# Fitting a minibinder to a charged helical surface

How do you grip a surface that mixes exposed charges with small nonpolar patches? Charged groups are comfortable in water, so a binder must offer them something comparable while covering the greasy parts in between. That is the problem posed by a helical site on 5-carboxymethyl-2-hydroxymuconate Delta-isomerase from Pseudomonadota.

Here is the target: MPHFIVEYSGNLHHRLDFQPLFKELHEYVVSTGAFPLGGVRSRAIRCDDFRVADGRSDFAFINLTLKIGHGRDMTLKQQVADQVFEILCRWMEPITNESYCQISFEMTELDPVLKYNKNNIHALFKSN

And here is our starting binder, 63 residues long: DPELEARVNRIVRLVAQMEPAEGQEEFERLGRRVQAALRTDGEEAARLFPRLRAIFLSIARQQ

Computed backbone of the complex, before any changes:
């Protein structure tokens, strides 16, 4: 059950279209064969109270966190993390070509035991 | 291959904006070779690109 969670500085709000990013991220992780589509979800969180470096108003940030289930193979995790970061950088290129923006990404794992799910969307995408 | 050239140019720009890290010298050397190959030997550029990308991602992880 992967979660893509974007946090971004509010000065980017009117310059970003998240639907193309989320669509590409969802399609990519599904293409690995390790993440069923019905379990993938994404959101973007606008941060209006923020500070970057020395606080110049034209400085921006964007951070992406990918949360996945525990216990995936390390080779797969690195492949996914590498590709997700490259997608993020490419999608951000119009911003970083014209302005200063910190881009960061990390992958995290859900707790191996204290993880709970109830998902009635998943069955809509199971293969026959 | 204009799409490969765009990808190479993008990661070269990204690394130039990063703090120096382990792999920087190899990235710069290989990047020059791949950029040169894009003009004369696209198959060689495509063959070398996976290594260039791997070093870029390694540098990004060290930031």
């Amino acid at each position: 059950m992967p979660h893509f969670i974007v946090e971004y500085s509010g000065n980017l709000h009117h310059r970003l279209d998240f639907q193309p990013l989320f669509k590409e991220l969802h399609e990519y992780v599904v293409s690995t064969g390790a993440f069923p589509l019905g379990g993938v979800r994404s959101r973007a969180i606008r941060c209006d109270d923020f500070r970057v470096a020395d606080g110049r108003s034209d400085f921006a940030f964007i951070n992406l966190t990918l949360k996945i289930g525990h216990g995936r193979d390390m080779t797969l995790k690195q492949q996914v993390a590498d590709q997700v970061f490259e997608i993020l950088c490419r999608w951000m290129e119009p911003i970083t070509n014209e302005s200063y923006c910190q881009i960061s990404f990390e992958m995290t794992e859900l707790d191996p035991v204290l993880k709970y799910n109830k998902n009635n969307i998943h069955a809509l995408f199971k293969s026959n | 291959d204009p799409e490969l050239e765009a990808r190479v140019n993008r990661i070269v720009r990204l690394v130039a904006q990063m703090e120096p890290a382990e792999g920087q010298e190899e990235f710069e050397r290989l990047g020059r070779r791949v950029q040169a190959a894009l003009r004369t030997d696209g198959e060689e550029a495509a063959r070398l690109f996976p290594r260039l990308r791997a070093i870029f991602l390694s540098i990004a992880r060290q930031q």

The site includes the target's acidic Asp82, Glu86 and Glu93, its basic Arg90, and the less polar Phe85 and Cys89. The binder meets it with helices 1 and 3. Every structure and outcome here is a model's prediction, untested by experiment. We compare each design with the current lead, the best so far.

## Histidine in place of Arg10, glutamate in place of Leu14

We begin on helix 1. The binder's Arg10 lies against the target's Arg90 and forms a salt bridge with Glu93, while Leu14 rests on the target's Cys89. The pair of swaps is predicted to be very damaging, and no reliable bound arrangement emerges. Trading a positive charge for a negative one near Glu93 may be responsible, though we cannot separate the two effects.

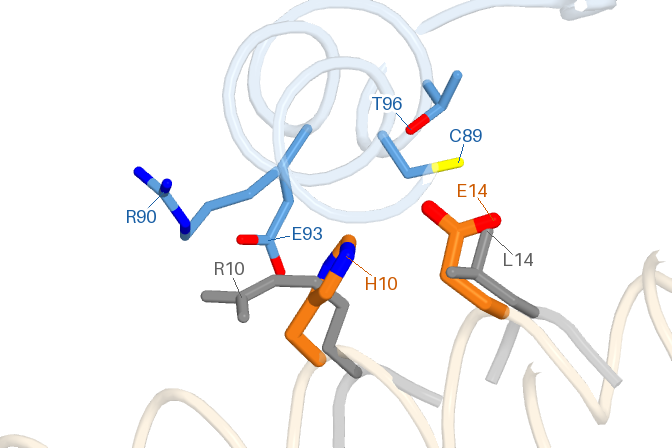
Histidine in place of Arg10 and glutamate in place of Leu14, near Cys89, Arg90, Glu93 and Thr96, with old side chains gray, new ones orange and target residues blue. Throughout, dashed lines are the polar contacts of just the one model drawn; the text counts only contacts that most of the models share.

## Phenylalanine in place of Leu57

On helix 3, the binder's Leu57 touches only the target's Asp82. Phenylalanine here is computed to be strongly favorable, and this design becomes the current lead. The ring keeps Asp82 and also reaches Phe85, probably covering nonpolar surface that leucine leaves open. Elsewhere, the binder's Arg10 now sits near the like charge of the target's Arg90.

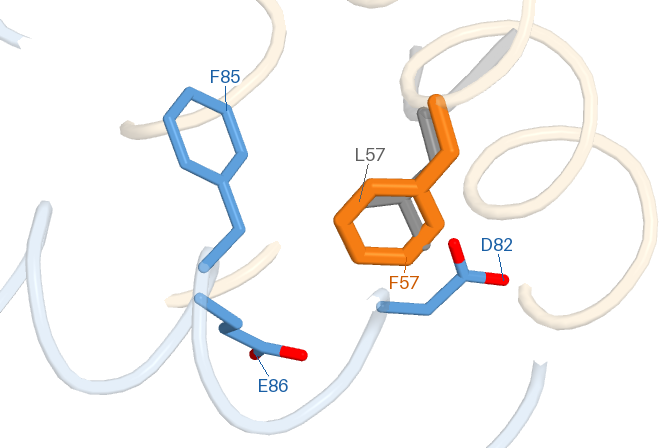
Phenylalanine in place of Leu57, beside the target's Asp82, Phe85 and Glu86.

## Glutamate in place of Arg53

The binder's Arg53, also on helix 3, hydrogen-bonds to the target's Gln83 and pairs with Glu86. Reversing its charge is expected to hurt badly. The model cannot place the binder with confidence, plausibly because an attraction to Glu86 has become a repulsion.

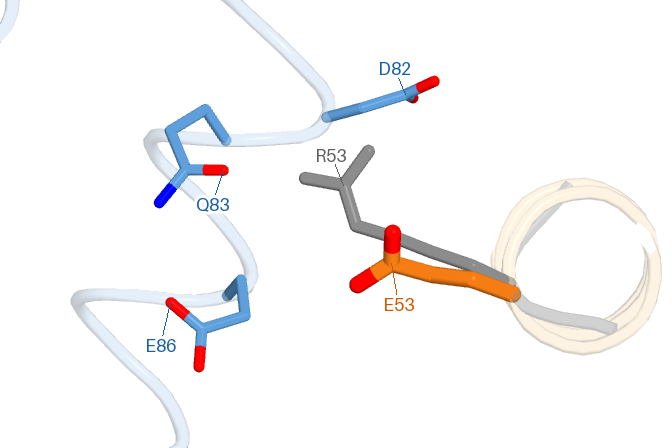
Glutamate in place of Arg53, with the target's Asp82, Gln83 and Glu86.

## Tryptophan in place of Leu14, proline in place of Ala16

Back on helix 1, Leu14 touches just the target's Cys89, and Ala16 has no lasting contact. Together these swaps are predicted to be advantageous, and both enter the current lead.

Trp14 spreads across the target's Glu86, Cys89, Arg90 and Glu93, and hydrogen-bonds to Glu93. An indole suits such mixed surfaces, offering a broad face and a polar NH. Pro16 makes no steady contact, so tryptophan is the likelier contributor, although neither is tried alone. Meanwhile, the binder's Phe57 gains contact with Glu86, and Arg10 loses its salt bridge to Glu93.

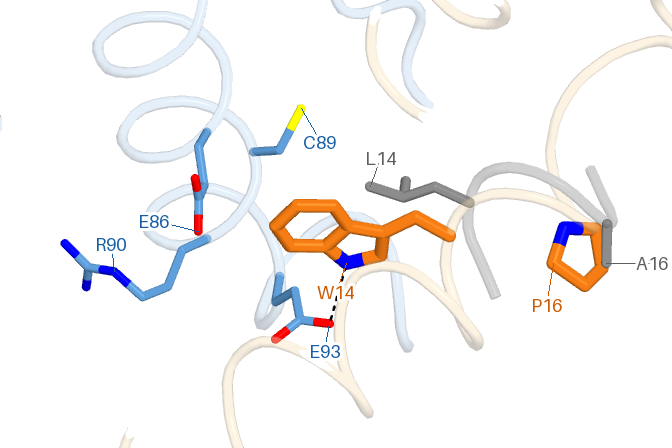
Tryptophan in place of Leu14 and proline in place of Ala16, with the target's Glu86, Cys89, Arg90 and Glu93.

## Phenylalanine in place of Ile11

The binder's Ile11, on helix 1, has no consistent contact with the target. This swap is expected to help, and we carry it forward. The ring now leans on the target's Glu86, presumably because it reaches farther than isoleucine. Remember that even glutamate has a hydrocarbon stem to pack against.

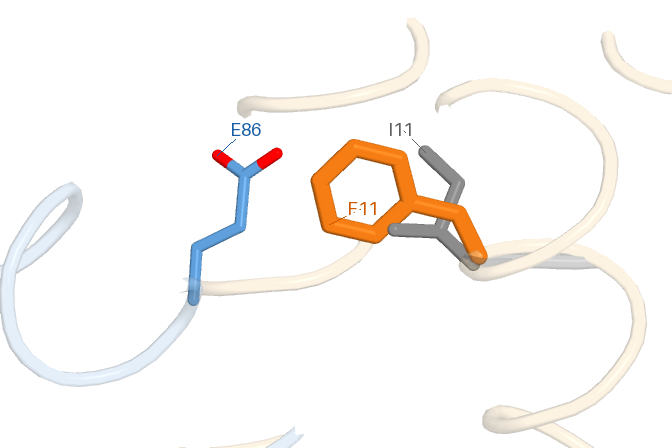
Phenylalanine in place of Ile11, next to the target's Glu86.

## Glutamine in place of Arg7

One turn earlier, the binder's Arg7 forms a salt bridge with the target's Glu86. Glutamine is computed to be unfavorable, so arginine stays. The shorter, neutral side chain only grazes Glu86, and the binder's Arg10 loses its packing against Glu93. Polarity alone apparently cannot replace the charge pair.

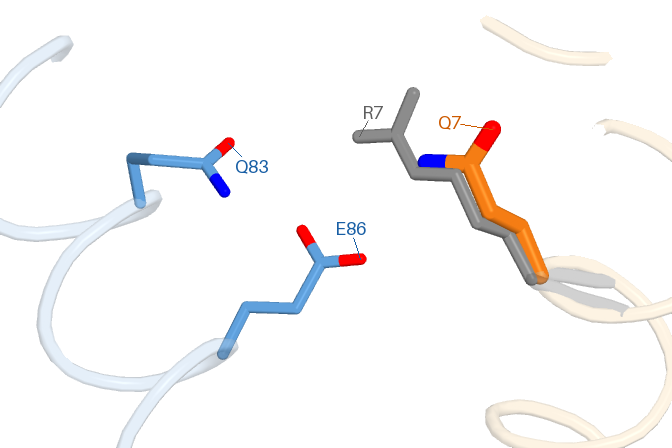
Glutamine in place of Arg7, near the target's Gln83 and Glu86.

## Glutamate in place of Arg10, tryptophan in place of Ala60

The binder's Arg10 lies along the target's Arg90 and Glu93, and on helix 3 Ala60 sits against Phe85. The combination is predicted to be severely damaging, leaving no dependable pose. Glutamate might complement Arg90, but it could equally repel Glu93, and tryptophan may not fit where alanine does. Either swap could be responsible.

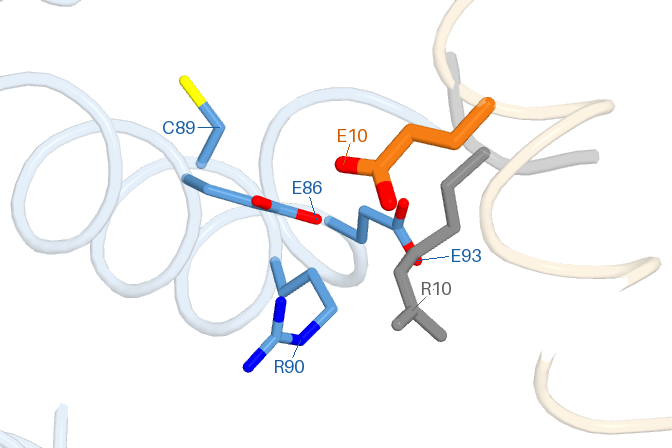
Glutamate in place of Arg10, with the target's Glu86, Cys89, Arg90 and Glu93.

## Lysine in place of Arg39

Arg39 is on the binder's helix 2, with no steady target contact. Lysine is predicted to be tolerated, with essentially no change. It preserves the charge and likewise stays off the target. We keep the current lead.

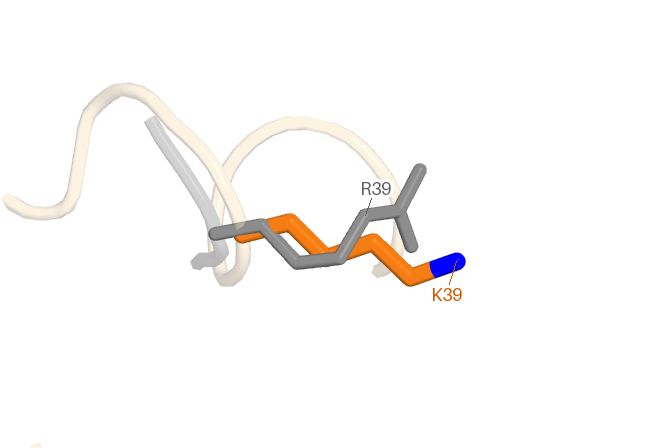
Lysine in place of Arg39, with no target residue close enough to draw.

## Tyrosine in place of Arg10, methionine in place of Phe56

Here we change Arg10, which packs against the target's Arg90 and Glu93, along with helix 3's Phe56, which touches Phe85. This design is computed to be highly unfavorable.

Tyr10 does pack against the target's Cys89 and Glu93 and hydrogen-bonds to the Cys89 backbone. But Met56 has no stable contact, and Trp14 gains Phe85 while losing Glu86, Arg90 and its hydrogen bond to Glu93. The new contacts seem not to repay those losses, whichever swap drives them.

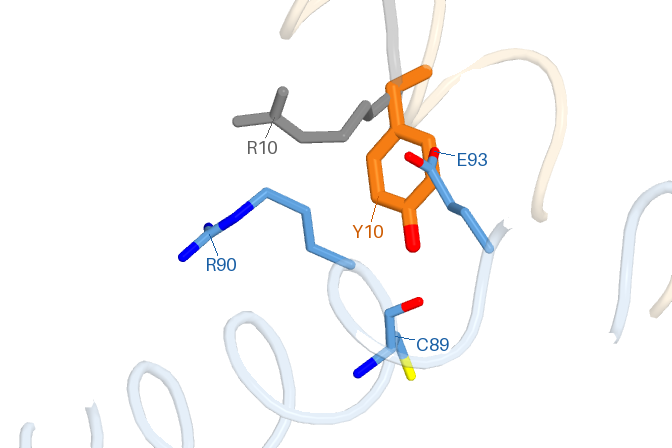
Tyrosine in place of Arg10, beside the target's Cys89, Arg90 and Glu93.

## Glutamate in place of Phe57

The binder's Phe57 covers the target's Asp82, Phe85 and Glu86. Glutamate is expected to hurt greatly, and the model finds no convincing complex. The likely cost is twofold: the ring's packing disappears, and a negative charge arrives between two others.

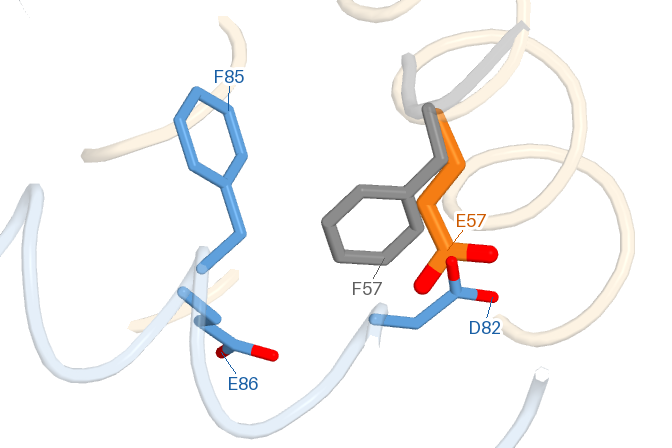
Glutamate in place of Phe57, laid onto the earlier design's pose, with the target's Asp82, Phe85 and Glu86.

## Tryptophan in place of Phe56, isoleucine in place of Arg61

Along helix 3, Phe56 meets the target's Phe85, and Arg61 pairs with Asp82. The prediction for these two swaps is heavily damaging, with the binder's placement uncertain. Isoleucine cannot form a salt bridge, and the larger ring may crowd Phe85, but their shares remain unknown.

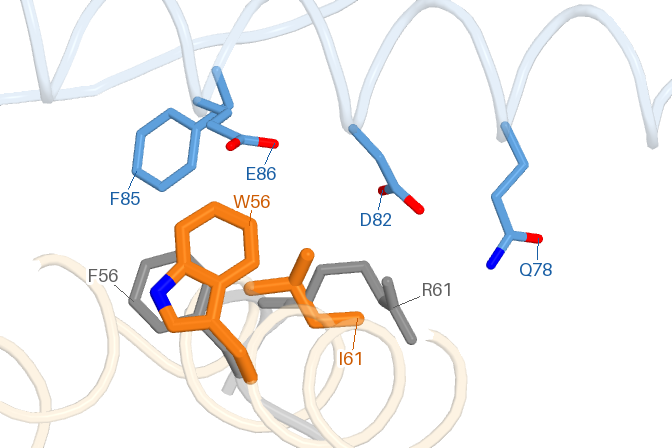
Tryptophan in place of Phe56 and isoleucine in place of Arg61, laid onto the earlier design's pose, with the target's Gln78, Asp82, Phe85 and Glu86.

## Asparagine in place of Arg7, leucine in place of Phe11

Both original residues engage the target's Glu86 from helix 1, Arg7 by charge and Phe11 by packing. Replacing them together is computed to be very unfavorable. Neither new side chain holds a contact, probably because both fall short. That agrees with what we see for glutamine at 7 and isoleucine at 11.

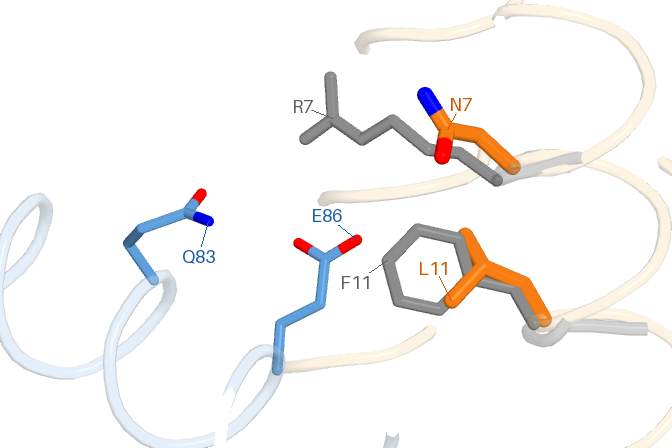
Asparagine in place of Arg7 and leucine in place of Phe11, near the target's Gln83 and Glu86.

## Glycine in place of Glu19

The binder's Glu19 sits in a loop without a regular target partner. Glycine is expected to make little difference, and we leave it behind. It makes no contact either, so removing the side chain seemingly costs the interface nothing.

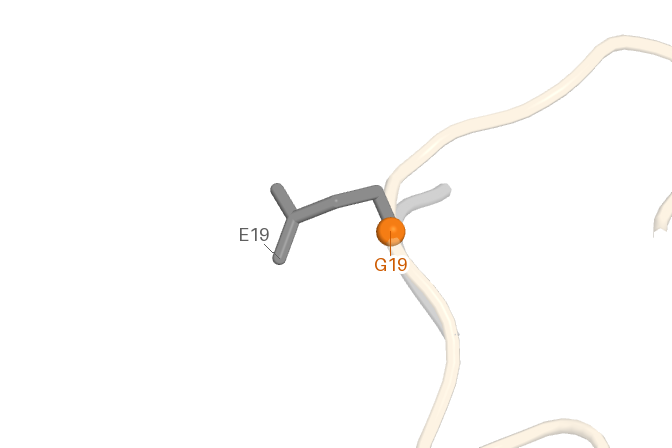
Glycine in place of Glu19, with no target residue near enough to show.

## Isoleucine in place of Val12

Val12 belongs to the binder's helix 1 but makes no sustained target contact. Isoleucine is computed to be neutral, so the current lead stands. The extra carbon finds nothing on the target to hold.

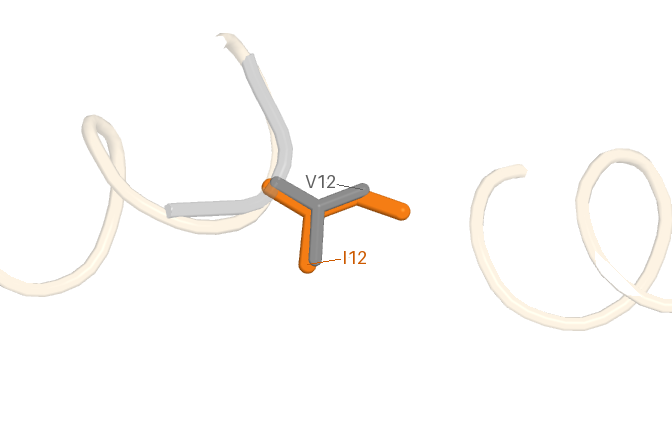
Isoleucine in place of Val12, with no target residue within drawing range.

## Phenylalanine in place of Trp14, tryptophan in place of Phe57

The binder's Trp14 spans the target's Glu86, Cys89, Arg90 and Glu93, while Phe57 spans Asp82, Phe85 and Glu86. Exchanging the rings is predicted to be deeply damaging, and no trustworthy pose results. Phenylalanine cannot donate the hydrogen bond to Glu93, and tryptophan may be too bulky at 57. One or both positions seem to need more than just an aromatic ring.

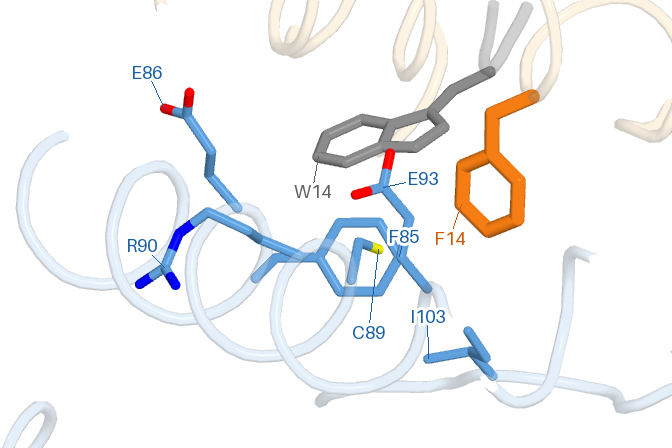
Phenylalanine in place of Trp14, with the target's Phe85, Glu86, Cys89, Arg90, Glu93 and Ile103.

## Alanine in place of Val12

Now we shrink the binder's Val12, which has no steady hold on the target. Alanine is predicted to be tolerated, about level with the current lead, and valine stays. Alanine makes no contact either, suggesting that modest size changes matter little here.

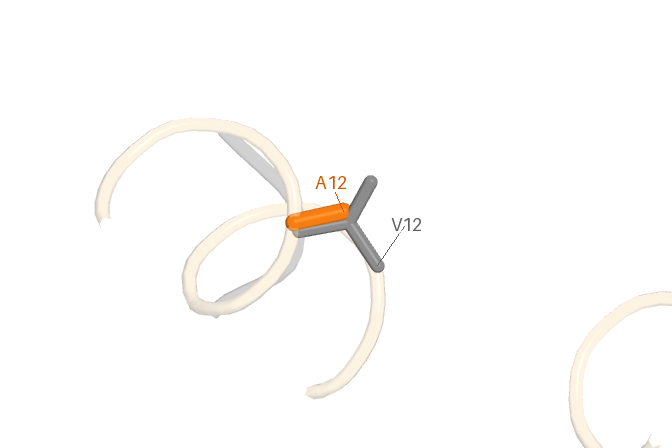
Alanine in place of Val12, with no target residue close enough to appear.

## What this target wants

The best design overall carries Phe11, Trp14, Pro16 and Phe57. It is computed to be far more favorable than the start, with a confidently predicted interface.

Its sequence is: DPELEARVNRFVRWVPQMEPAEGQEEFERLGRRVQAALRTDGEEAARLFPRLRAIFFSIARQQ

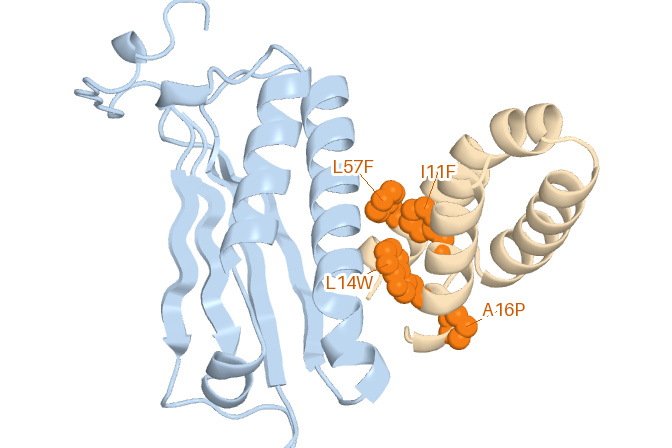
The whole final complex, with the target pale blue, the binder pale orange and side chains that differ from the start as orange spheres.

The predictions favor aromatic packing bordered by positive charges. On the binder, that means phenylalanine at 57 over the target's Asp82, Phe85 and Glu86, phenylalanine at 11 against Glu86, and tryptophan at 14 across Cys89 and its neighbors, hydrogen-bonding to Glu93. Arginines at 7 and 53 pair with Glu86.

The binder's Arg13 and Arg61 add salt bridges to Glu93 and Asp82, Arg10 packs against Arg90 and Glu93, and Phe56 and Ala60 meet Phe85. These look worth keeping, though none is changed on its own. The swaps tried at 12, 19 and 39 matter little.

Above all, the predictions argue against acidic side chains at 53 or 57, against shorter replacements that lose Glu86 at 7 and 11, and against treating aromatic rings as interchangeable.